# A nanobody against an HTH hxlR-type domain-containing protein

Our target is a bacterial HTH hxlR-type domain-containing protein.

Target sequence: MKEAVKCSLESVLQMIAGKWKMIIIWHLGSGKKRYGELKKLIPNVNEKMLISSLRELEADMLIVRKAYTNIPPKVEYSLSRQGKSLSPLICALNTWGKKHL

Starting nanobody, numbered sequentially rather than by an antibody scheme: EVQLLESGGGEVQPGGSLRLSCAASGFTFSSNNLHWYRQAPGKQREWVSTINTDGRAGYASSVKGRFTISRDNAKNTLYLQMSSLRAEDTAVYYCAKRGNFGVKFGLGYYWGQGTLVTVKP

Predicted starting complex, target first:
Amino acid sequence: MKEAVKCSLESVLQMIAGKWKMIIIWHLGSGKKRYGELKKLIPNVNEKMLISSLRELEADMLIVRKAYTNIPPKVEYSLSRQGKSLSPLICALNTWGKKHL
Amino acid sequence: EVQLLESGGGEVQPGGSLRLSCAASGFTFSSNNLHWYRQAPGKQREWVSTINTDGRAGYASSVKGRFTISRDNAKNTLYLQMSSLRAEDTAVYYCAKRGNFGVKFGLGYYWGQGTLVTVKP
């Protein structure tokens, strides 16, 4: 049997569904951020959830993680090309929410 | 039923090379992003590499430049070419695909059984 045709929205949700992923992408829209900066920008997220969300976003190639061997150690996150292409859609969702909620 | 079967693991010396394969069935292979993960003894499973449906690839920083992910849609097979292997690459390597959204409220991943790669002098 052939697998049923999956609509593009289902594929998108596989990548960005969850409480924190779109919020992370939203905050990275203004440029690269360190882990601690993201934690401050998203005060309601616990460390376990932020780390797991970042790992999943990296695995889906929506963000890029750069680790430096500085002292102290430095890790930066930024949007990938594909992640940048999602940013306007997330902005539009925020605008819609301001108008209708 | 989604099935992912990894093979190609084994023992190698540092600096050596291995090619892992993952035979896939039970889904439209060409329409899915595919992943390699690994789990070293006593550690959490970690992302290694992803290949998109269009062939674009991404890598964890620890393996970039040494590992190459590829796919053969005609054979429903995912590959990981590993070179310049190091002791820290010792792990069970897993092939993975995300589950379909909505089947059980945002399912996680389908995983293979894994294939062991051991890098020893």

Every structure and outcome you meet here is a computed prediction, and none is a laboratory measurement.

## CDR1, CDR2 and the CDR3 phenylalanine

We begin with the mutation F27Y in the nanobody's CDR1, where F27 has no lasting contact with the target. Predicted affinity is about the same, so the starting design remains our incumbent, the best so far. Y27 finds no steady partner either, although binder R98 gains a hydrogen bond to the backbone of target Q14.

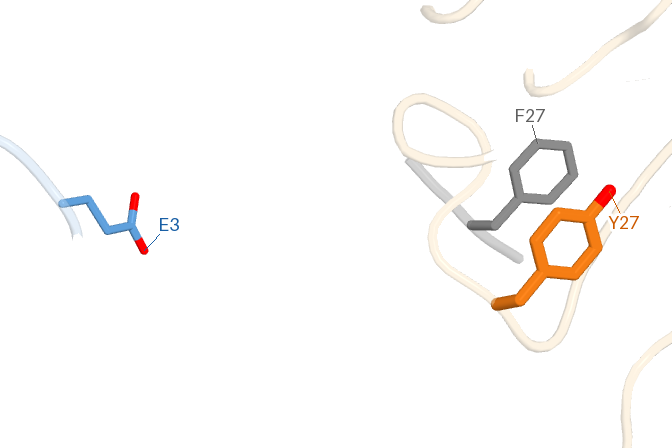
F27Y near target E3, with the old side chain in gray, the new one in orange and the target in blue. Here and below, any dashes link polar atoms that lie close in one sampled model; the text counts only contacts that most of the models share.

Round two is T50W+F101Y. In CDR2, T50 hydrogen-bonds to the backbone of target A59 and rests against M61; in CDR3, F101 lies on target L13 and A17. Predicted affinity is far lower. The variant has no reliable placement, so we cannot read new contacts. Tryptophan may be too bulky to replace threonine, but either mutation could be responsible.

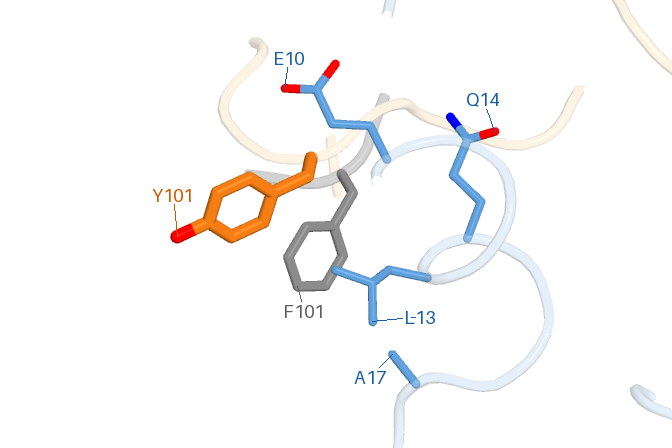
F101Y, laid onto the incumbent's pose, beside target E10, L13, Q14 and A17.

Next comes G58Y+N100G. Binder G58 just grazes target M61, and binder N100 has no steady partner. This pair also gives much lower predicted affinity and an uncertain pose. A ring in place of glycine might crowd the interface, or the new glycine might loosen CDR3.

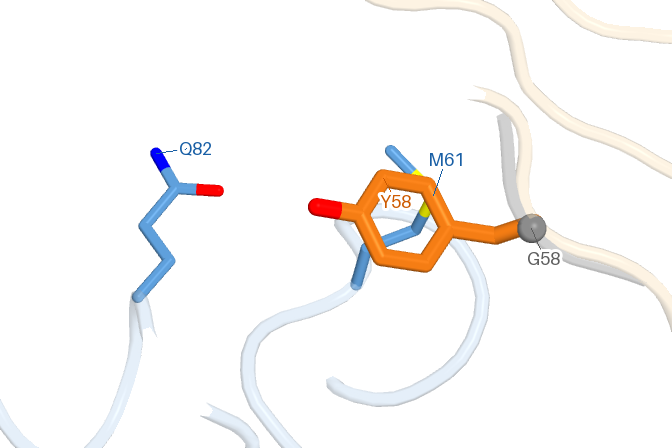
G58Y, superimposed on the incumbent's pose, with target M61 and Q82.

Round four, T28K, replaces a CDR1 threonine that hydrogen-bonds to target E3. Predicted affinity hardly moves, and the incumbent stays. Despite its opposite charge, K28 does not settle on E3, while binder R98 again picks up the backbone of target Q14. The threonine's bond seems dispensable, or its loss is offset.

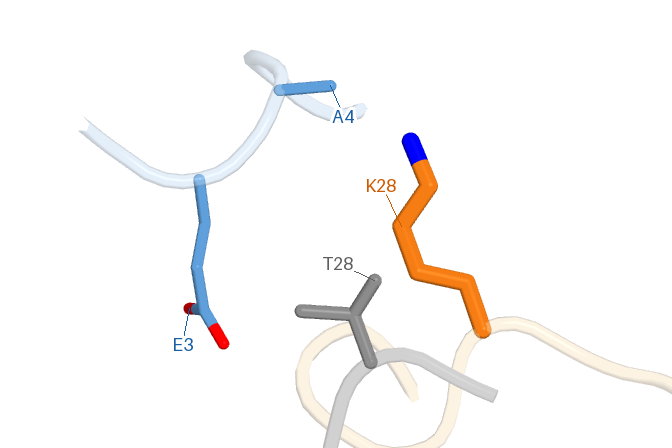
T28K beside target E3 and A4.

With T50M+F101R we revisit the threonine at target A59 and M61 and the ring on target L13 and A17. The result is lower predicted affinity, with no dependable pose. Methionine lacks threonine's hydroxyl, and arginine brings a charge to a nonpolar patch; both are plausible costs.

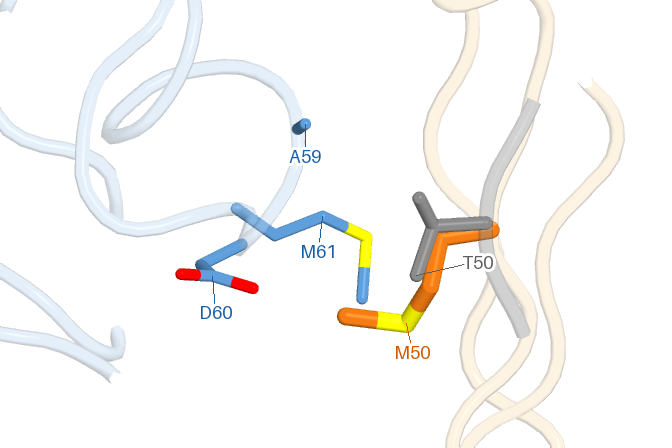
T50M with target A59, D60 and M61.

## CDR3 and its surroundings

Round six is N100R+L107N, at CDR3 positions that have no stable contact with the target. Predicted affinity is higher, and this variant becomes the incumbent. R100 lies along target E3 and K6 and forms a salt bridge with E10, while N107 still has no steady partner.

Notice that the pose shifts too. Target E3 gains a backbone-to-backbone hydrogen bond with binder G26 and a salt bridge with binder K97. The backbone of binder F101 bonds to target E10, and binder R98 loses its salt bridge to target E56. A long, positive side chain reaching an acidic patch is the likely explanation, though this round cannot separate the mutations.

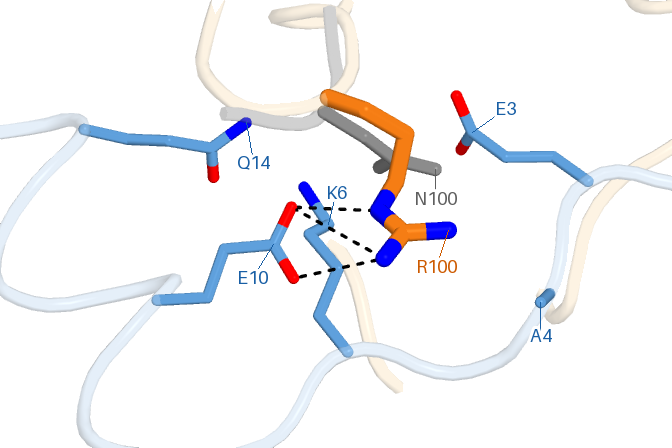
N100R among target E3, A4, K6, E10 and Q14.

On that new incumbent we try G99Q, where glycine hydrogen-bonds through its backbone to target Q14. Predicted affinity is essentially unchanged, so glycine stays. Q99 keeps the bond, which needs no particular side chain. Elsewhere, changes may cancel: binder R98 regains target E56 and binder R56 is no longer near the like-charged target R81, but binder F101 loses its hold on target E10.

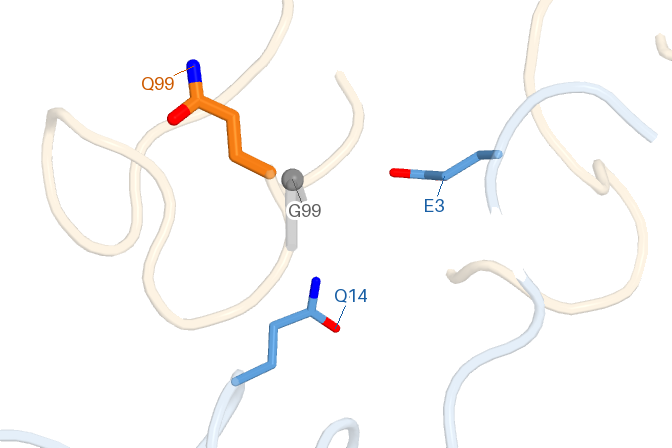
G99Q with target E3 and Q14.

Round eight takes us to neighbouring CDR2 with R56T+G58A. R56 sits near the positive target R81, and G58 brushes target M61. Predicted affinity comes out lower. Both new side chains rest on M61, yet binder F101 loses its backbone bond to target E10. The local contacts do not explain the decline; that more distant loss might.

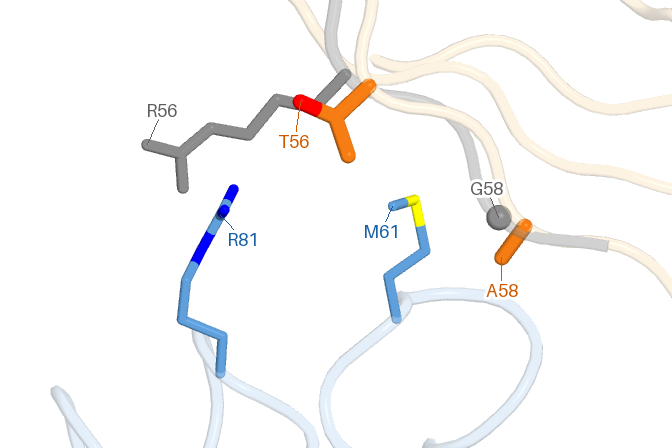
R56T+G58A beside target M61 and R81.

Now consider R98N alone. This CDR3 arginine leans on target Q14 and makes a salt bridge with D60. Without it, predicted affinity is far lower and the pose becomes unreliable. Asparagine is short and neutral, so the site probably depends on arginine's reach, its charge or both.

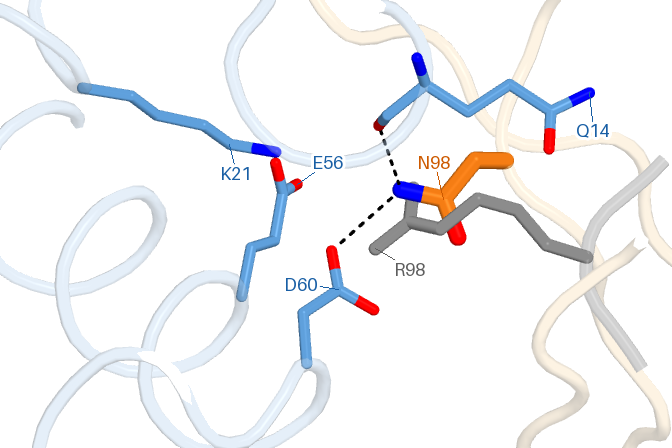
R98N with target Q14, K21, E56 and D60.

Round ten is F27L+F101Y. F27 only skims target E3; F101 sits against target E10, L13 and Q14, with its backbone bonded to E10. We get lower predicted affinity. L27 still skims E3, and Y101 keeps the phenylalanine's contacts and adds target A17. Those contacts offer no clear reason for the loss, which could come from either position.

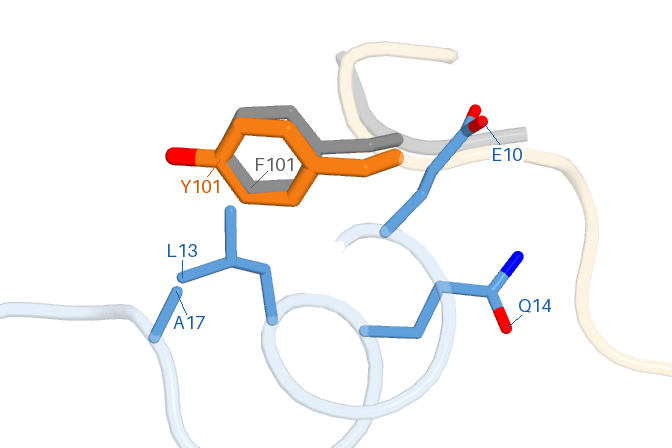
F101Y against target E10, L13, Q14 and A17.

What about R100E+F101L? R100 touches target E3 and K6 and pairs with E10, while F101 covers target E10, L13 and Q14. Here predicted affinity is much lower. E100 merely grazes target Q14, and L101 touches L13 and Q14 without the backbone bond to E10. Target E3 also loses its bonds to binder G26 and K97. We can suspect repulsion between the new glutamate and the target's acidic patch.

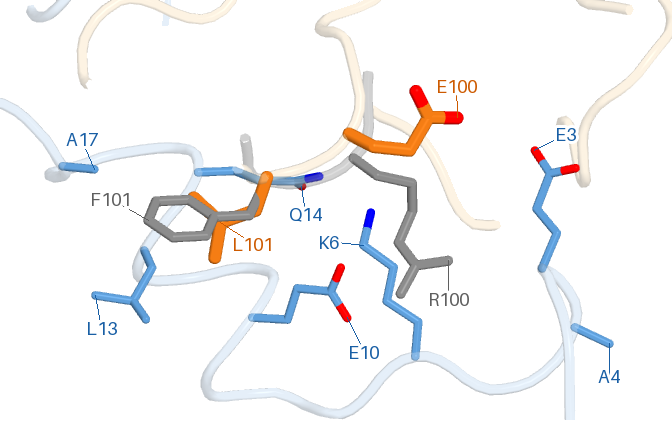
R100E+F101L with target E3, K6, E10, L13 and Q14.

Round twelve makes F101L by itself, replacing the same ring on target E10, L13 and Q14. Predicted affinity is higher, and the leucine joins the incumbent. L101 keeps the backbone bond to target E10 and nestles against E10 and Q14, giving up L13. A smaller nonpolar side chain may simply fit this helix more comfortably. It also tells us that the previous round's loss traces to R100E, at least alongside leucine.

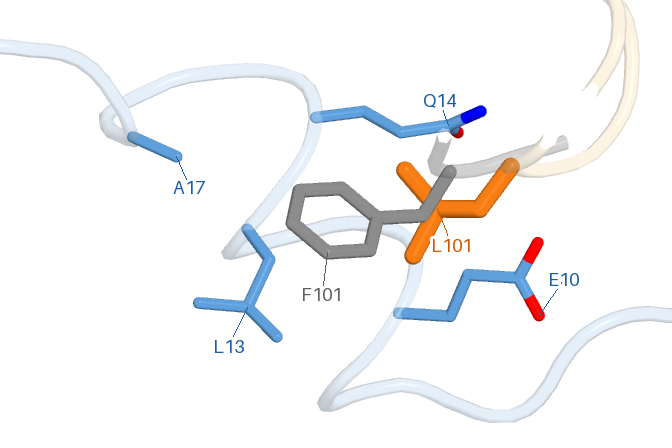
F101L beside target E10, L13, Q14 and A17.

## Around target D60 and M61

Round thirteen is N52A+R98Q. N52, in CDR2, rests on target M61, and R98 contacts target Q14 and pairs with D60. Predicted affinity ends up far lower, and no trustworthy pose emerges. Glutamine cannot form the salt bridge, which fits what we saw with R98N, although the alanine may contribute.

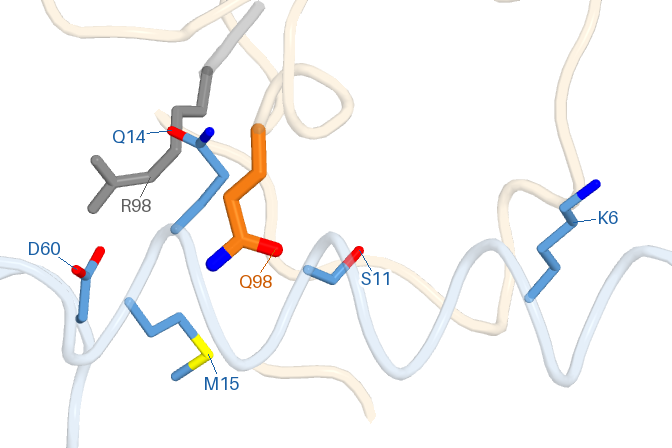
R98Q with target K6, S11, Q14, M15 and D60.

N52R+R98S changes the same partners of target M61, Q14 and D60, this time preserving the binder's net charge. Again we find much lower predicted affinity and no settled pose. An arginine elsewhere apparently cannot stand in for the one facing target D60, and R52 may carry a cost of its own.

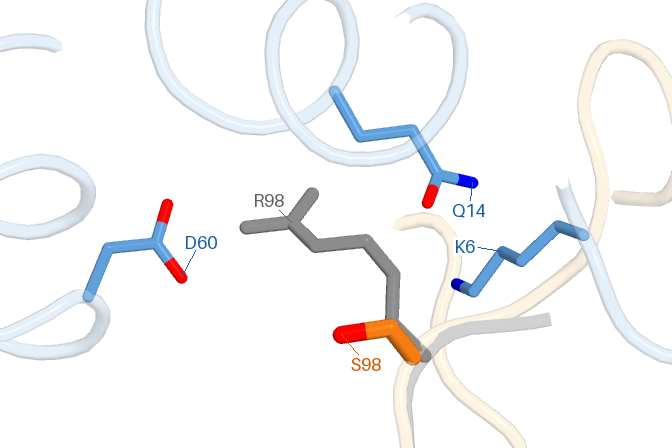
R98S, laid onto the incumbent's pose, with target K6, Q14 and D60.

In round fifteen, T50I+L101Y replaces the threonine at target A59 and M61 and the leucine on target E10 and Q14. Predicted affinity is sharply lower, and the binder cannot be placed with confidence. Isoleucine branches like threonine but has no hydroxyl for the backbone of target A59. Tyrosine at binder position 101 is also suspect, having appeared only in losing pairs.

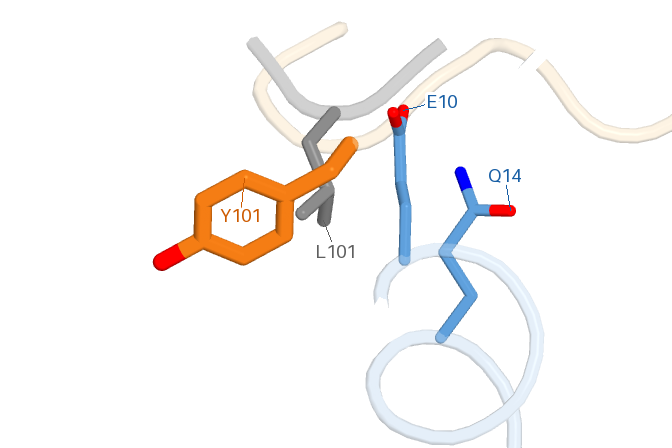
L101Y, overlaid on the incumbent's pose, beside target E10 and Q14.

Then we have G58N+G99L. G58 lightly touches target M61, and the backbone of G99 bonds to target Q14. Together these mutations leave predicted affinity far lower, without a credible pose. Crowding or backbone strain could be at work. Since binder position 99 tolerated glutamine earlier, we should not conclude that it requires glycine.

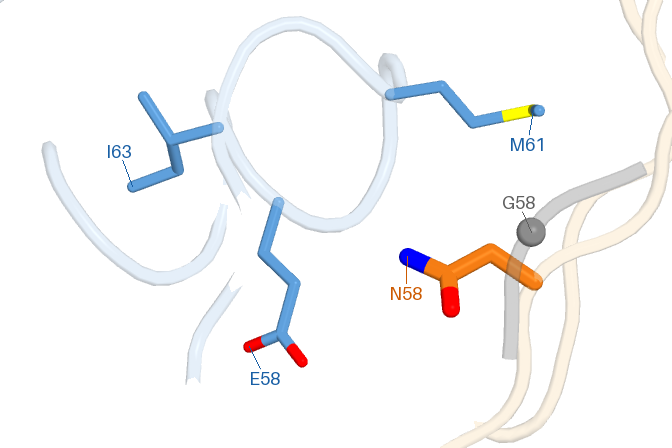
G58N near target E58, M61 and I63.

## The target's N-terminal loop and Q82

Round seventeen is F27Y+R100S. F27 brushes target E3. In this incumbent, R100 stretches across target E3, K6 and E10, bonding to the backbone of A4 and forming the E10 salt bridge. Predicted affinity is lower by a wide margin. S100 scarcely reaches target E10 and Q14, although binder N32 gains a hydrogen bond to target K6 and binder L101 now meets target L13. Because F27Y made little difference in the starting design, losing the arginine is the likelier cause.

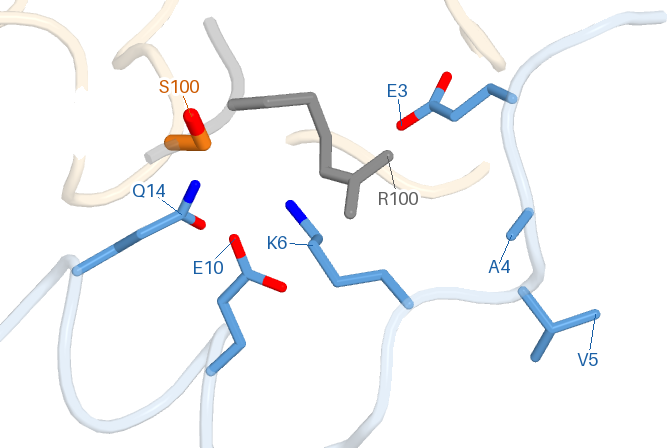
R100S with target E3, A4, V5, K6, E10 and Q14.

Next, N52Q+G99I changes the asparagine on target M61 and the glycine bonded to target Q14. This gives lower predicted affinity. Q52 keeps M61 and adds a hydrogen bond to target Q82, and I99 retains its backbone bond. But the pose shifts: binder V2 and G26 let go of target E3, and binder L101 loses its bond to target E10. Perhaps the branched isoleucine distorts CDR3.

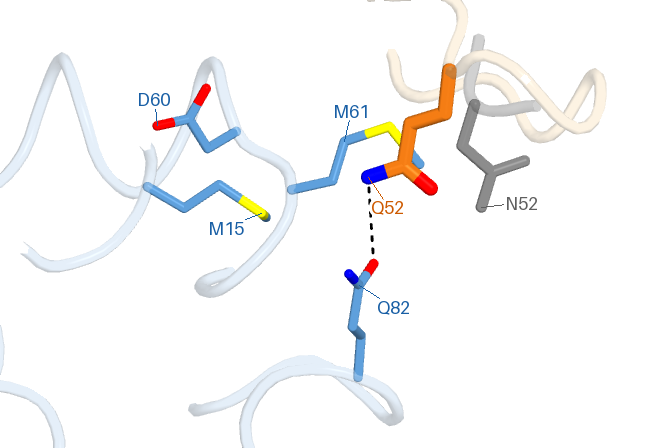
N52Q among target M15, D60, M61 and Q82.

Round nineteen is G26W+N52Q. G26, in CDR1, shares a backbone hydrogen bond with target E3, and N52 rests on target M61. Predicted affinity is higher, and both mutations are kept. W26 preserves the backbone bond and lays its broad ring against target M1 and K2, while Q52 stays on M61 and again reaches target Q82. Either addition could help. With N52Q present in both rounds, G99I looks the more likely source of the preceding loss.

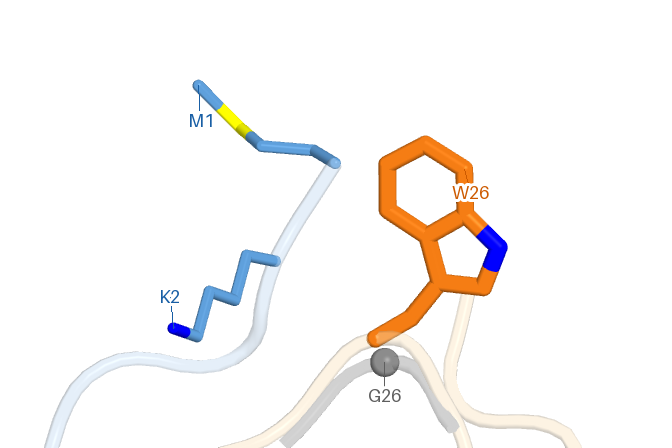
G26W beside target M1 and K2.

## The whole interface

That incumbent, G26W+N52Q+N100R+F101L+L107N, is the best of the series. Its predicted affinity is far higher than the starting design's, and its interface is modelled with confidence.

Final sequence: EVQLLESGGGEVQPGGSLRLSCAASWFTFSSNNLHWYRQAPGKQREWVSTIQTDGRAGYASSVKGRFTISRDNAKNTLYLQMSSLRAEDTAVYYCAKRGRLGVKFGNGYYWGQGTLVTVKP

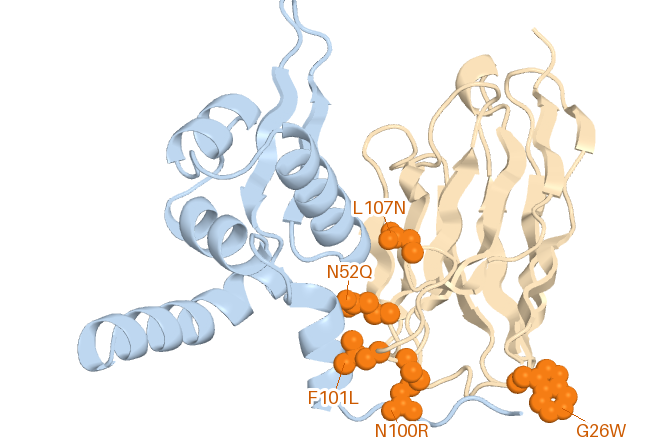
The final complex, with the target in pale blue, the binder in pale orange and side chains that differ from the start as orange spheres.

So what does this target want from a binder? Above all, the predictions favor arginines at CDR3 positions 98 and 100, pairing with target D60 and E10 respectively. Every variant that gives up either has far lower predicted affinity, so avoid neutral replacements at both and a negative charge at 100. At binder position 101 they favor leucine over phenylalanine, with its backbone bonded to target E10. Position 99 holds target Q14 through its backbone and accepts glycine or glutamine.

Around target M61, the favored binder keeps the small, polar T50 bonded to the backbone of target A59, has Q52 long enough to reach target Q82, and leaves glycine at 58. The framework supports this side, with binder Q44 bonded to target R55 and binder W47 against target E58 and A59, though neither is varied here. At the target's N-terminal loop, the favored design puts the aromatic W26 on target M1 and K2, while binder V2, K97 and the W26 backbone hold target E3.

The predictions also caution against larger side chains at binder positions 50 and 58, leucine or isoleucine at 99, and tyrosine or arginine at 101, although all of that evidence comes from paired mutations. And an extra contact alone does not ensure higher predicted affinity: the favored design adds contacts while keeping its grip on target E3, E10, Q14 and D60.